The target is a MarR family EPS-associated transcriptional regulator from Betaproteobacteria.

Target sequence: MASRQIHIKEDTDFRILRILQQNPEVSQRDLARELGMSLGGLNYCLKALIDKGFVKLSNYQNSKHKLKYVYVLTPSGLAQKVAMTGRFLKRKMQEHAALQQEIQELRQELSTTESCIAGSNPGVSVNQSDLDSNVDNDGVFSPDAGVSR

Starting minibinder: DEKIFYIEFDEAKDLVEKAKNGEISPEDVIKKIREVFERAEEKGGEPSESDIVDLLSMLEELEEIIEEKEKQQ

The predicted pose of the binder on its target:
Amino acid sequence: MASRQIHIKEDTDFRILRILQQNPEVSQRDLARELGMSLGGLNYCLKALIDKGFVKLSNYQNSKHKLKYVYVLTPSGLAQKVAMTGRFLKRKMQEHAALQQEIQELRQELSTTESCIAGSNPGVSVNQSDLDSNVDNDGVFSPDAGVSR
Amino acid sequence: DEKIFYIEFDEAKDLVEKAKNGEISPEDVIKKIREVFERAEEKGGEPSESDIVDLLSMLEELEEIIEEKEKQQ
Repeated sequence: MASRQIHIKEDTDFRILRILQQNPEVSQRDLARELGMSLGGLNYCLKALIDKGFVKLSNYQNSKHKLKYVYVLTPSGLAQKVAMTGRFLKRKMQEHAALQQEIQELRQELSTTESCIAGSNPGVSVNQSDLDSNVDNDGVFSPDAGVSR
Repeated sequence: DEKIFYIEFDEAKDLVEKAKNGEISPEDVIKKIREVFERAEEKGGEPSESDIVDLLSMLEELEEIIEEKEKQQ
């Protein structure tokens, strides 16, 4: 039930660096919201990245308020983001493969169960017909809608 | 002097907590924070990047409190 996420901190750092590379002007509130974090949690992670030298503040060019700053990746921050990208991708590919395997196993169980049920006629042990026939309204009927006979 | 900035920055943290409790106006705390920061920079003092990040977070938190009050009205 409670998942053990060995790389939660690195994944969070990676996602922060990735968003900052694309949007240096993002506020801490918007960054935290996008990541599903509290503002305080995001603030802590961001300060840690700055302490490590991966992120720096740059004064906003046209600001007449001296509190206008953007977050810029340093050269070492960009290098670190690249290294994290490979590790992050590898983890996501492994998660995807495991999910694909589970989906395929479930599909085979449904196919096998329907075969056994048809042969033995056990009644209503499953309601897979709803799951199986959920080929819904994805425009599937648009091209073949003329088949009504 | 530069030490003035440090002392008032700690005070600003206390004021933010009071604003979260409804004890003081978040608008007044925002104004105070900006005045302290501008005065420190005019005198040639420069806060650390960590302090700036904390200051920005405080301002954003206060803005959220203001937005919440407006939604309840």

Every structure and outcome here is a computed prediction, not a laboratory measurement.

The first step, F37L in binder helix 2, is predicted to boost binding. Phenylalanine lies against the target's L67 and Y69, whereas leucine only grazes Y69. Binder E41 picks up L67 as binder L55 and L59 let go of it. The contacts don't explain the gain, though a smaller hydrophobe may let the helices settle better. This design becomes the parent.

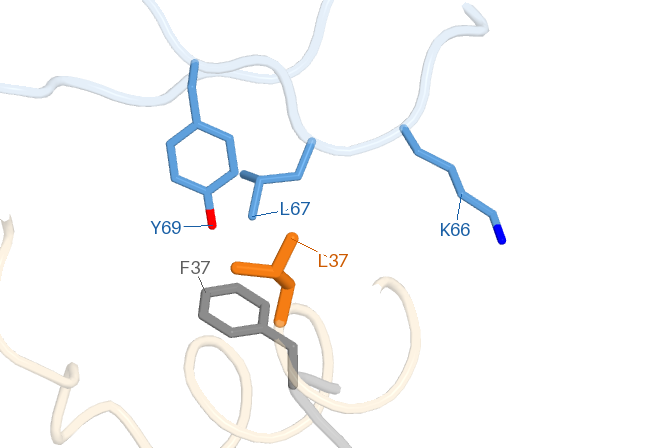
F37L beside target K66, L67 and Y69, with the old side chain gray, the new one orange and target residues blue. The close-ups each come from a single predicted structure, whose polar contacts are dashed; the text goes by what most predictions agree on, which may be fewer bonds.

With E41P+E49D+E60M+E61M, predicted affinity is far lower. Proline in helix 2 gives up hydrogen bonds to target N59 and Y69. In helix 3, D49 keeps the glutamate's contacts and both methionines touch target L39, but M60 cannot accept hydrogen bonds from the backbone of target Q28 and R29 as E60 does. That loss or a proline-distorted helix could be responsible, and the parent stays.

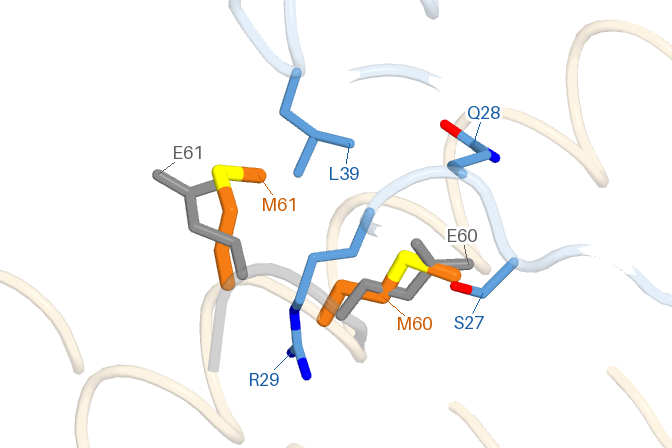
E60M and E61M with target S27, Q28, R29 and L39.

D54Y+L56I+E60H+E64D, all in helix 3, also ranks far lower and is dropped. The model cannot place this binder reliably, so only the old contacts are informative. In the parent, D54 engages target N43 and K47, L56 rests on Y69, E60 holds the Q28 and R29 backbone, and E64 pairs with R29. Removing so much acid opposite basic residues is a plausible cause.

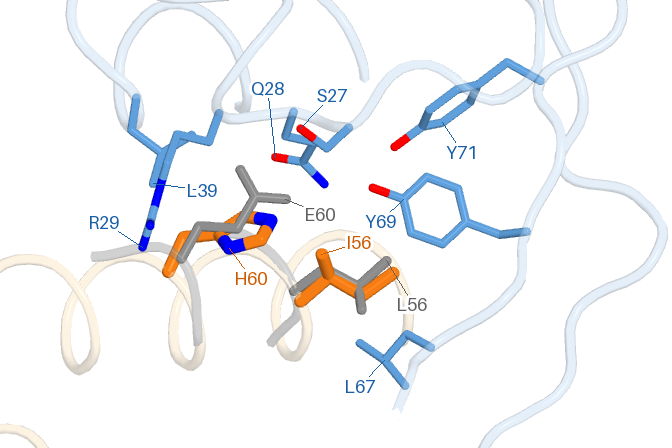
E60H and L56I with target S27, Q28, R29, L39, L67, Y69 and Y71.

Next comes E41H+E49D+E60D+E67D, which is expected to be a stronger binder. H41 stays on target L67 without the hydrogen bonds to N59 and Y69. The shorter acids preserve their polar contacts: D49 with the backbone of target L57, D60 with that of Q28 and R29, and D67 with the R29 side chain. Aspartate may make these bonds with less flexibility to lose, although no substitution can be credited alone. All four are carried forward.

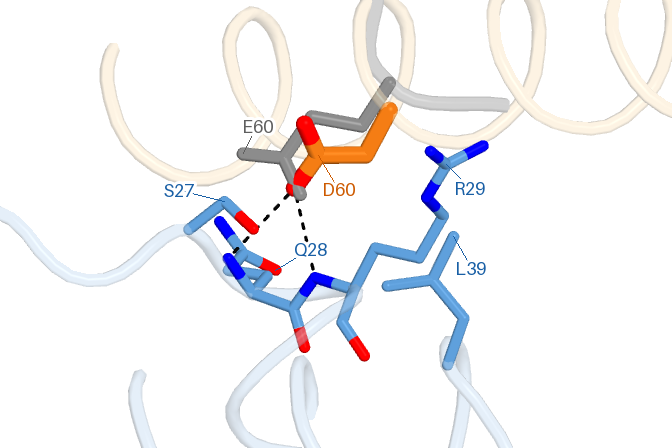
E60D with target S27, Q28, R29 and L39.

The modelled interaction gets weaker with V53L+D60E in helix 3. Valine fits against target K47, I50 and L57; leucine leaves I50 and L57 and reaches toward Q28, L46 and Y71. E60 keeps the backbone hydrogen bonds but trades target L39 for S27. Either longer side chain may fit less snugly, and neither is kept.

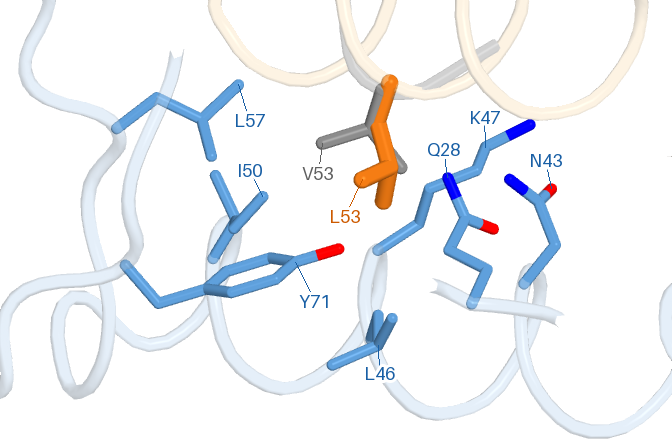
V53L with target Q28, N43, L46, K47, I50, L57 and Y71.

L37Y+D49Y+V53A+D67G is predicted to diminish binding. Y37 spreads over target H65 through Y69 and hydrogen-bonds to Y69 and the K66 backbone. However, Y49 loses the bond to the target's L57 backbone, A53 loses valine's packing, and G67 gives up the salt bridge to R29. The gains on helix 2 apparently cannot cover the losses along helix 3, so the parent stands.

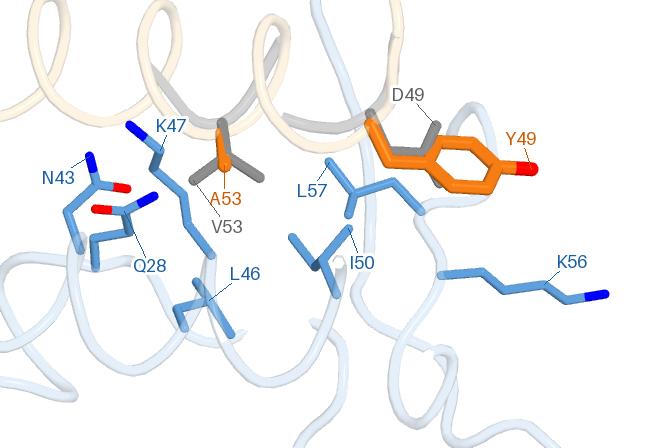
V53A and D49Y with target Q28, N43, L46, K47, I50, K56 and L57.

H41W+E64S likewise ranks lower and is set aside. Tryptophan keeps target L67 and extends to N59, while serine in helix 3 hardly reaches R29, which the glutamate lay against. Losing an acid beside that arginine may cost more than the larger ring returns.

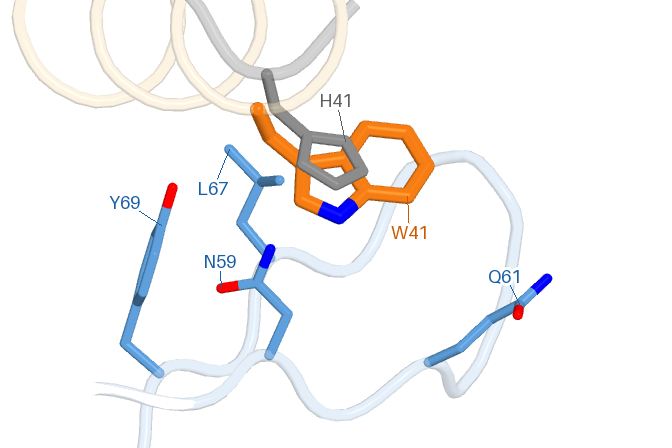
H41W with target N59, Q61, L67 and Y69.

For E63F+D67N, toward the end of helix 3, predicted affinity falls sharply. E63 only brushes target R29, and phenylalanine finds no lasting partner. Asparagine is about the size of aspartate but uncharged, and the salt bridge to R29 disappears. This suggests that negative charge matters here, though an exposed phenylalanine could also hurt. The parent is unchanged.

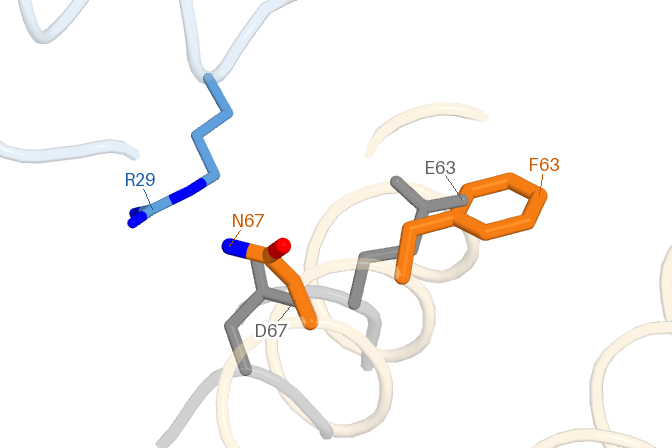
D67N and E63F with target R29.

S50T+L59I in helix 3 is expected to be a stronger binder. Serine scarcely meets target K47 and I50, whereas threonine packs against both, even as binder V53 releases K47. Neither residue at 59 holds a steady target contact. Threonine's extra methyl is the more visible explanation, but an internal effect of isoleucine cannot be excluded. The pair joins the parent.

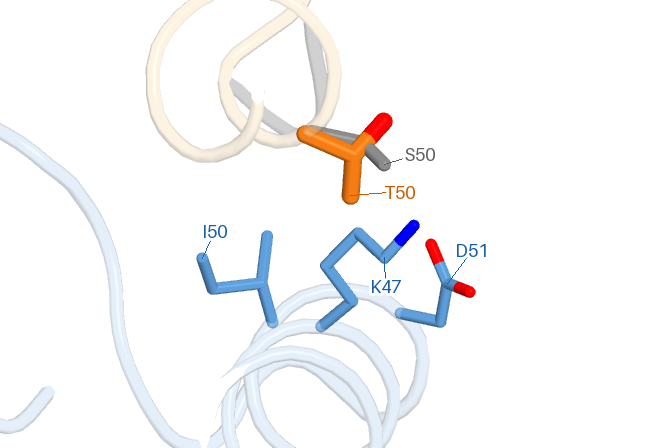
S50T with target K47, I50 and D51.

D54P alone makes the modelled interaction much weaker. Aspartate hydrogen-bonds to target N43 and forms a salt bridge with K47; proline merely touches K47. Binder V53 gains a backbone bond to N43, evidently too little to compensate. Proline probably also strains helix 3, so lost charge and disturbed geometry cannot be separated. D54 stays.

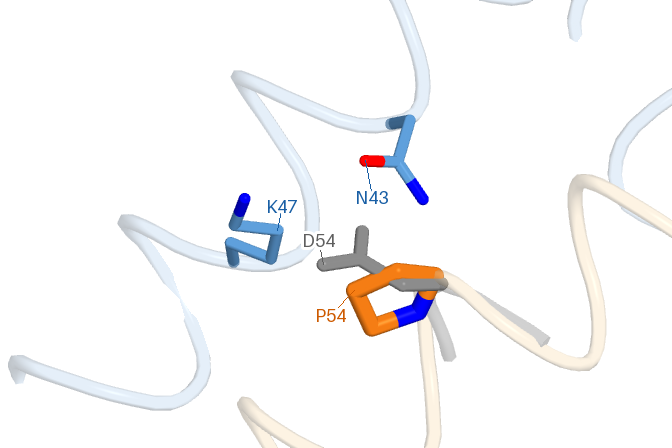
D54P with target N43 and K47.

L37G+D67E ranks far lower than the parent and is discarded. E67 forms salt bridges with target R33 as well as R29, though it no longer packs on R29. Glycine abandons target Y69, and binder H41 comes off L67. Stripping away a hydrophobic side chain and loosening helix 2 seems the likelier cause.

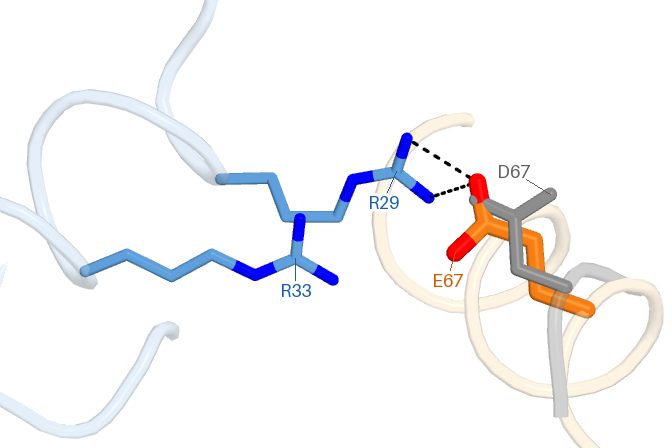
D67E with target R29 and R33.

With K71A, near the binder's C terminus, predicted affinity is essentially unchanged. Neither side chain has a steady hold on the target, and the small contact shifts elsewhere appear to matter little. The parent keeps its lysine.

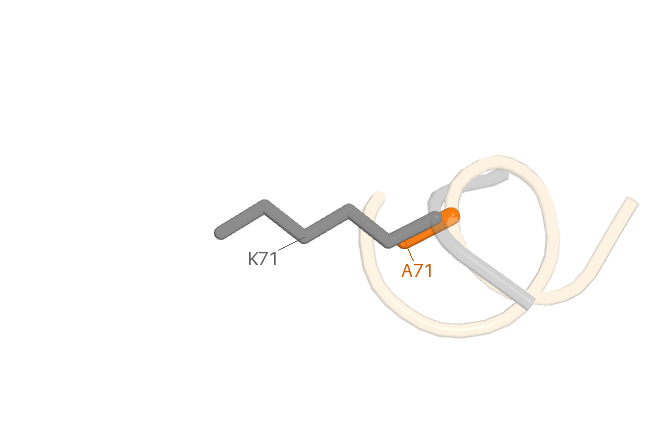
K71A, with no target residue near enough to draw.

L56D+E64D in helix 3 is predicted to diminish binding. D64 and binder E63 both gain salt bridges to target R29, but D56 leaves target Y69, as does binder L37. A charge is probably a poor replacement for leucine against that aromatic ring, and the pair is not retained.

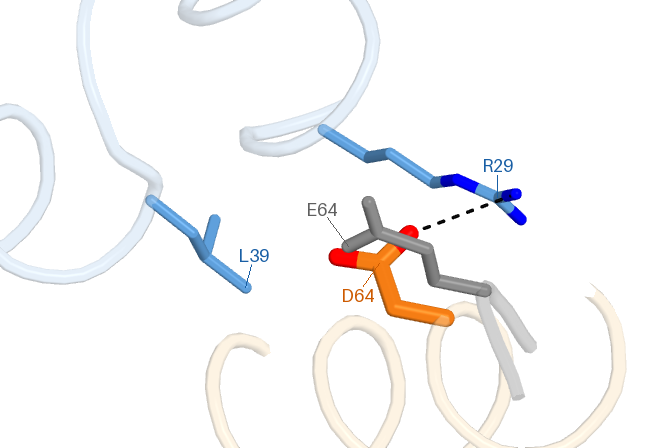
E64D with target R29 and L39.

K32R+S57N ranks about level with the parent, which remains in place. Position 32, in helix 2, makes no lasting target contact either way. In helix 3, serine only skims target Q28, L39 and N43, while asparagine packs against them and hydrogen-bonds to Q28 and the L39 backbone. Binder L37 meanwhile loses target Y69.

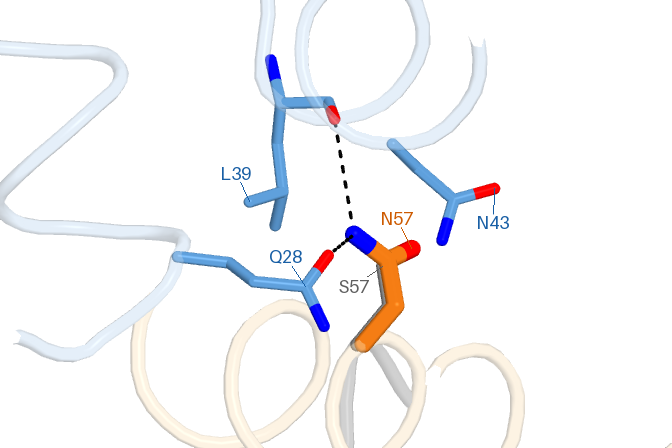
S57N with target Q28, L39 and N43.

A12N, in helix 1, is expected to be a weaker binder and is dropped. Neither residue engages the target, and binder D49 and V53 actually gain packing, so the contacts offer no explanation. Asparagine is a poorer helix former than alanine and may unsettle the fold.

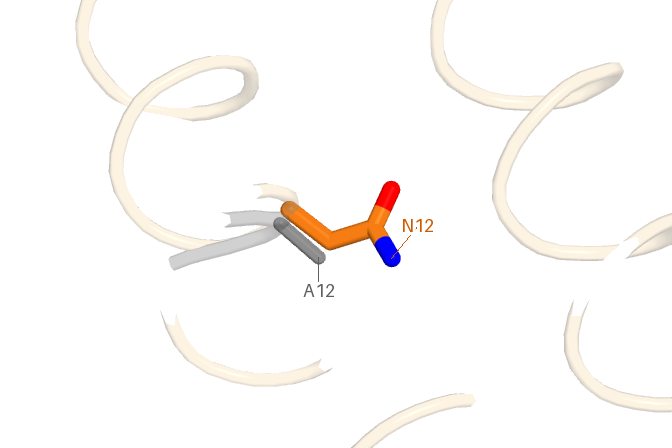
A12N, with no target residue near enough to draw.

S57N on its own leaves the modelled interaction about as strong as before, so serine stays. Asparagine again packs on target Q28, L39 and N43 and makes the same hydrogen bonds. These perhaps only repay the cost of removing water from its amide.

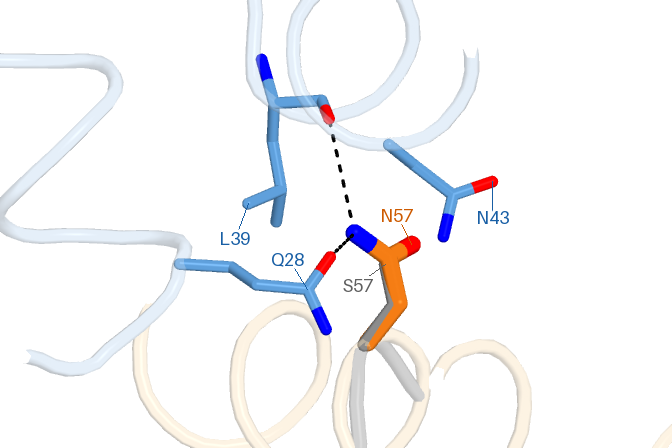
S57N with target Q28, L39 and N43.

The best design overall carries F37L+E41H+E49D+S50T+L59I+E60D+E67D. It ranks far higher than the start, and its interface is confidently predicted.

Final sequence: DEKIFYIEFDEAKDLVEKAKNGEISPEDVIKKIREVLERAHEKGGEPSDTDIVDLLSMIDELEEIIDEKEKQQ

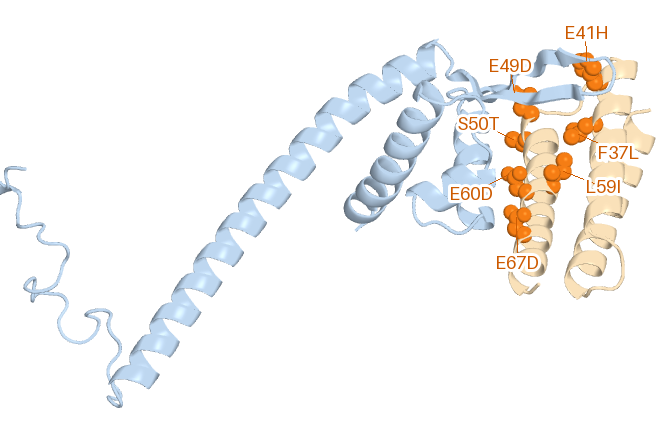
The final complex, with the target pale blue, the binder pale orange and side chains that differ from the start as orange spheres.

The predictions favor a binder whose helix 3 offers acids to the target's basic residues and exposed backbone. D54 serves target N43 and K47, D60 the Q28 and R29 backbone, D49 the L57 backbone, and E64 and D67 the R29 side chain. Aspartate is the tentative choice at 49, 60 and 67, since those substitutions arrived together.

Among these acids, the models prefer modest nonpolar surfaces: binder T50 and V53 against target I50, I52 and V53 against L57, and L37 and L56 against Y69, with H41 on L67. Leucine over phenylalanine at 37 is the only improvement shown in isolation.

The patterns to avoid, mostly inferred from combined substitutions, are proline or glycine in the contacting helices, loss of acid near target R29 or K47, charge at binder 56, and resizing V53. Alanine is also favored over asparagine at 12, away from the interface. Extra hydrogen bonds, as at 57, do not by themselves raise predicted affinity.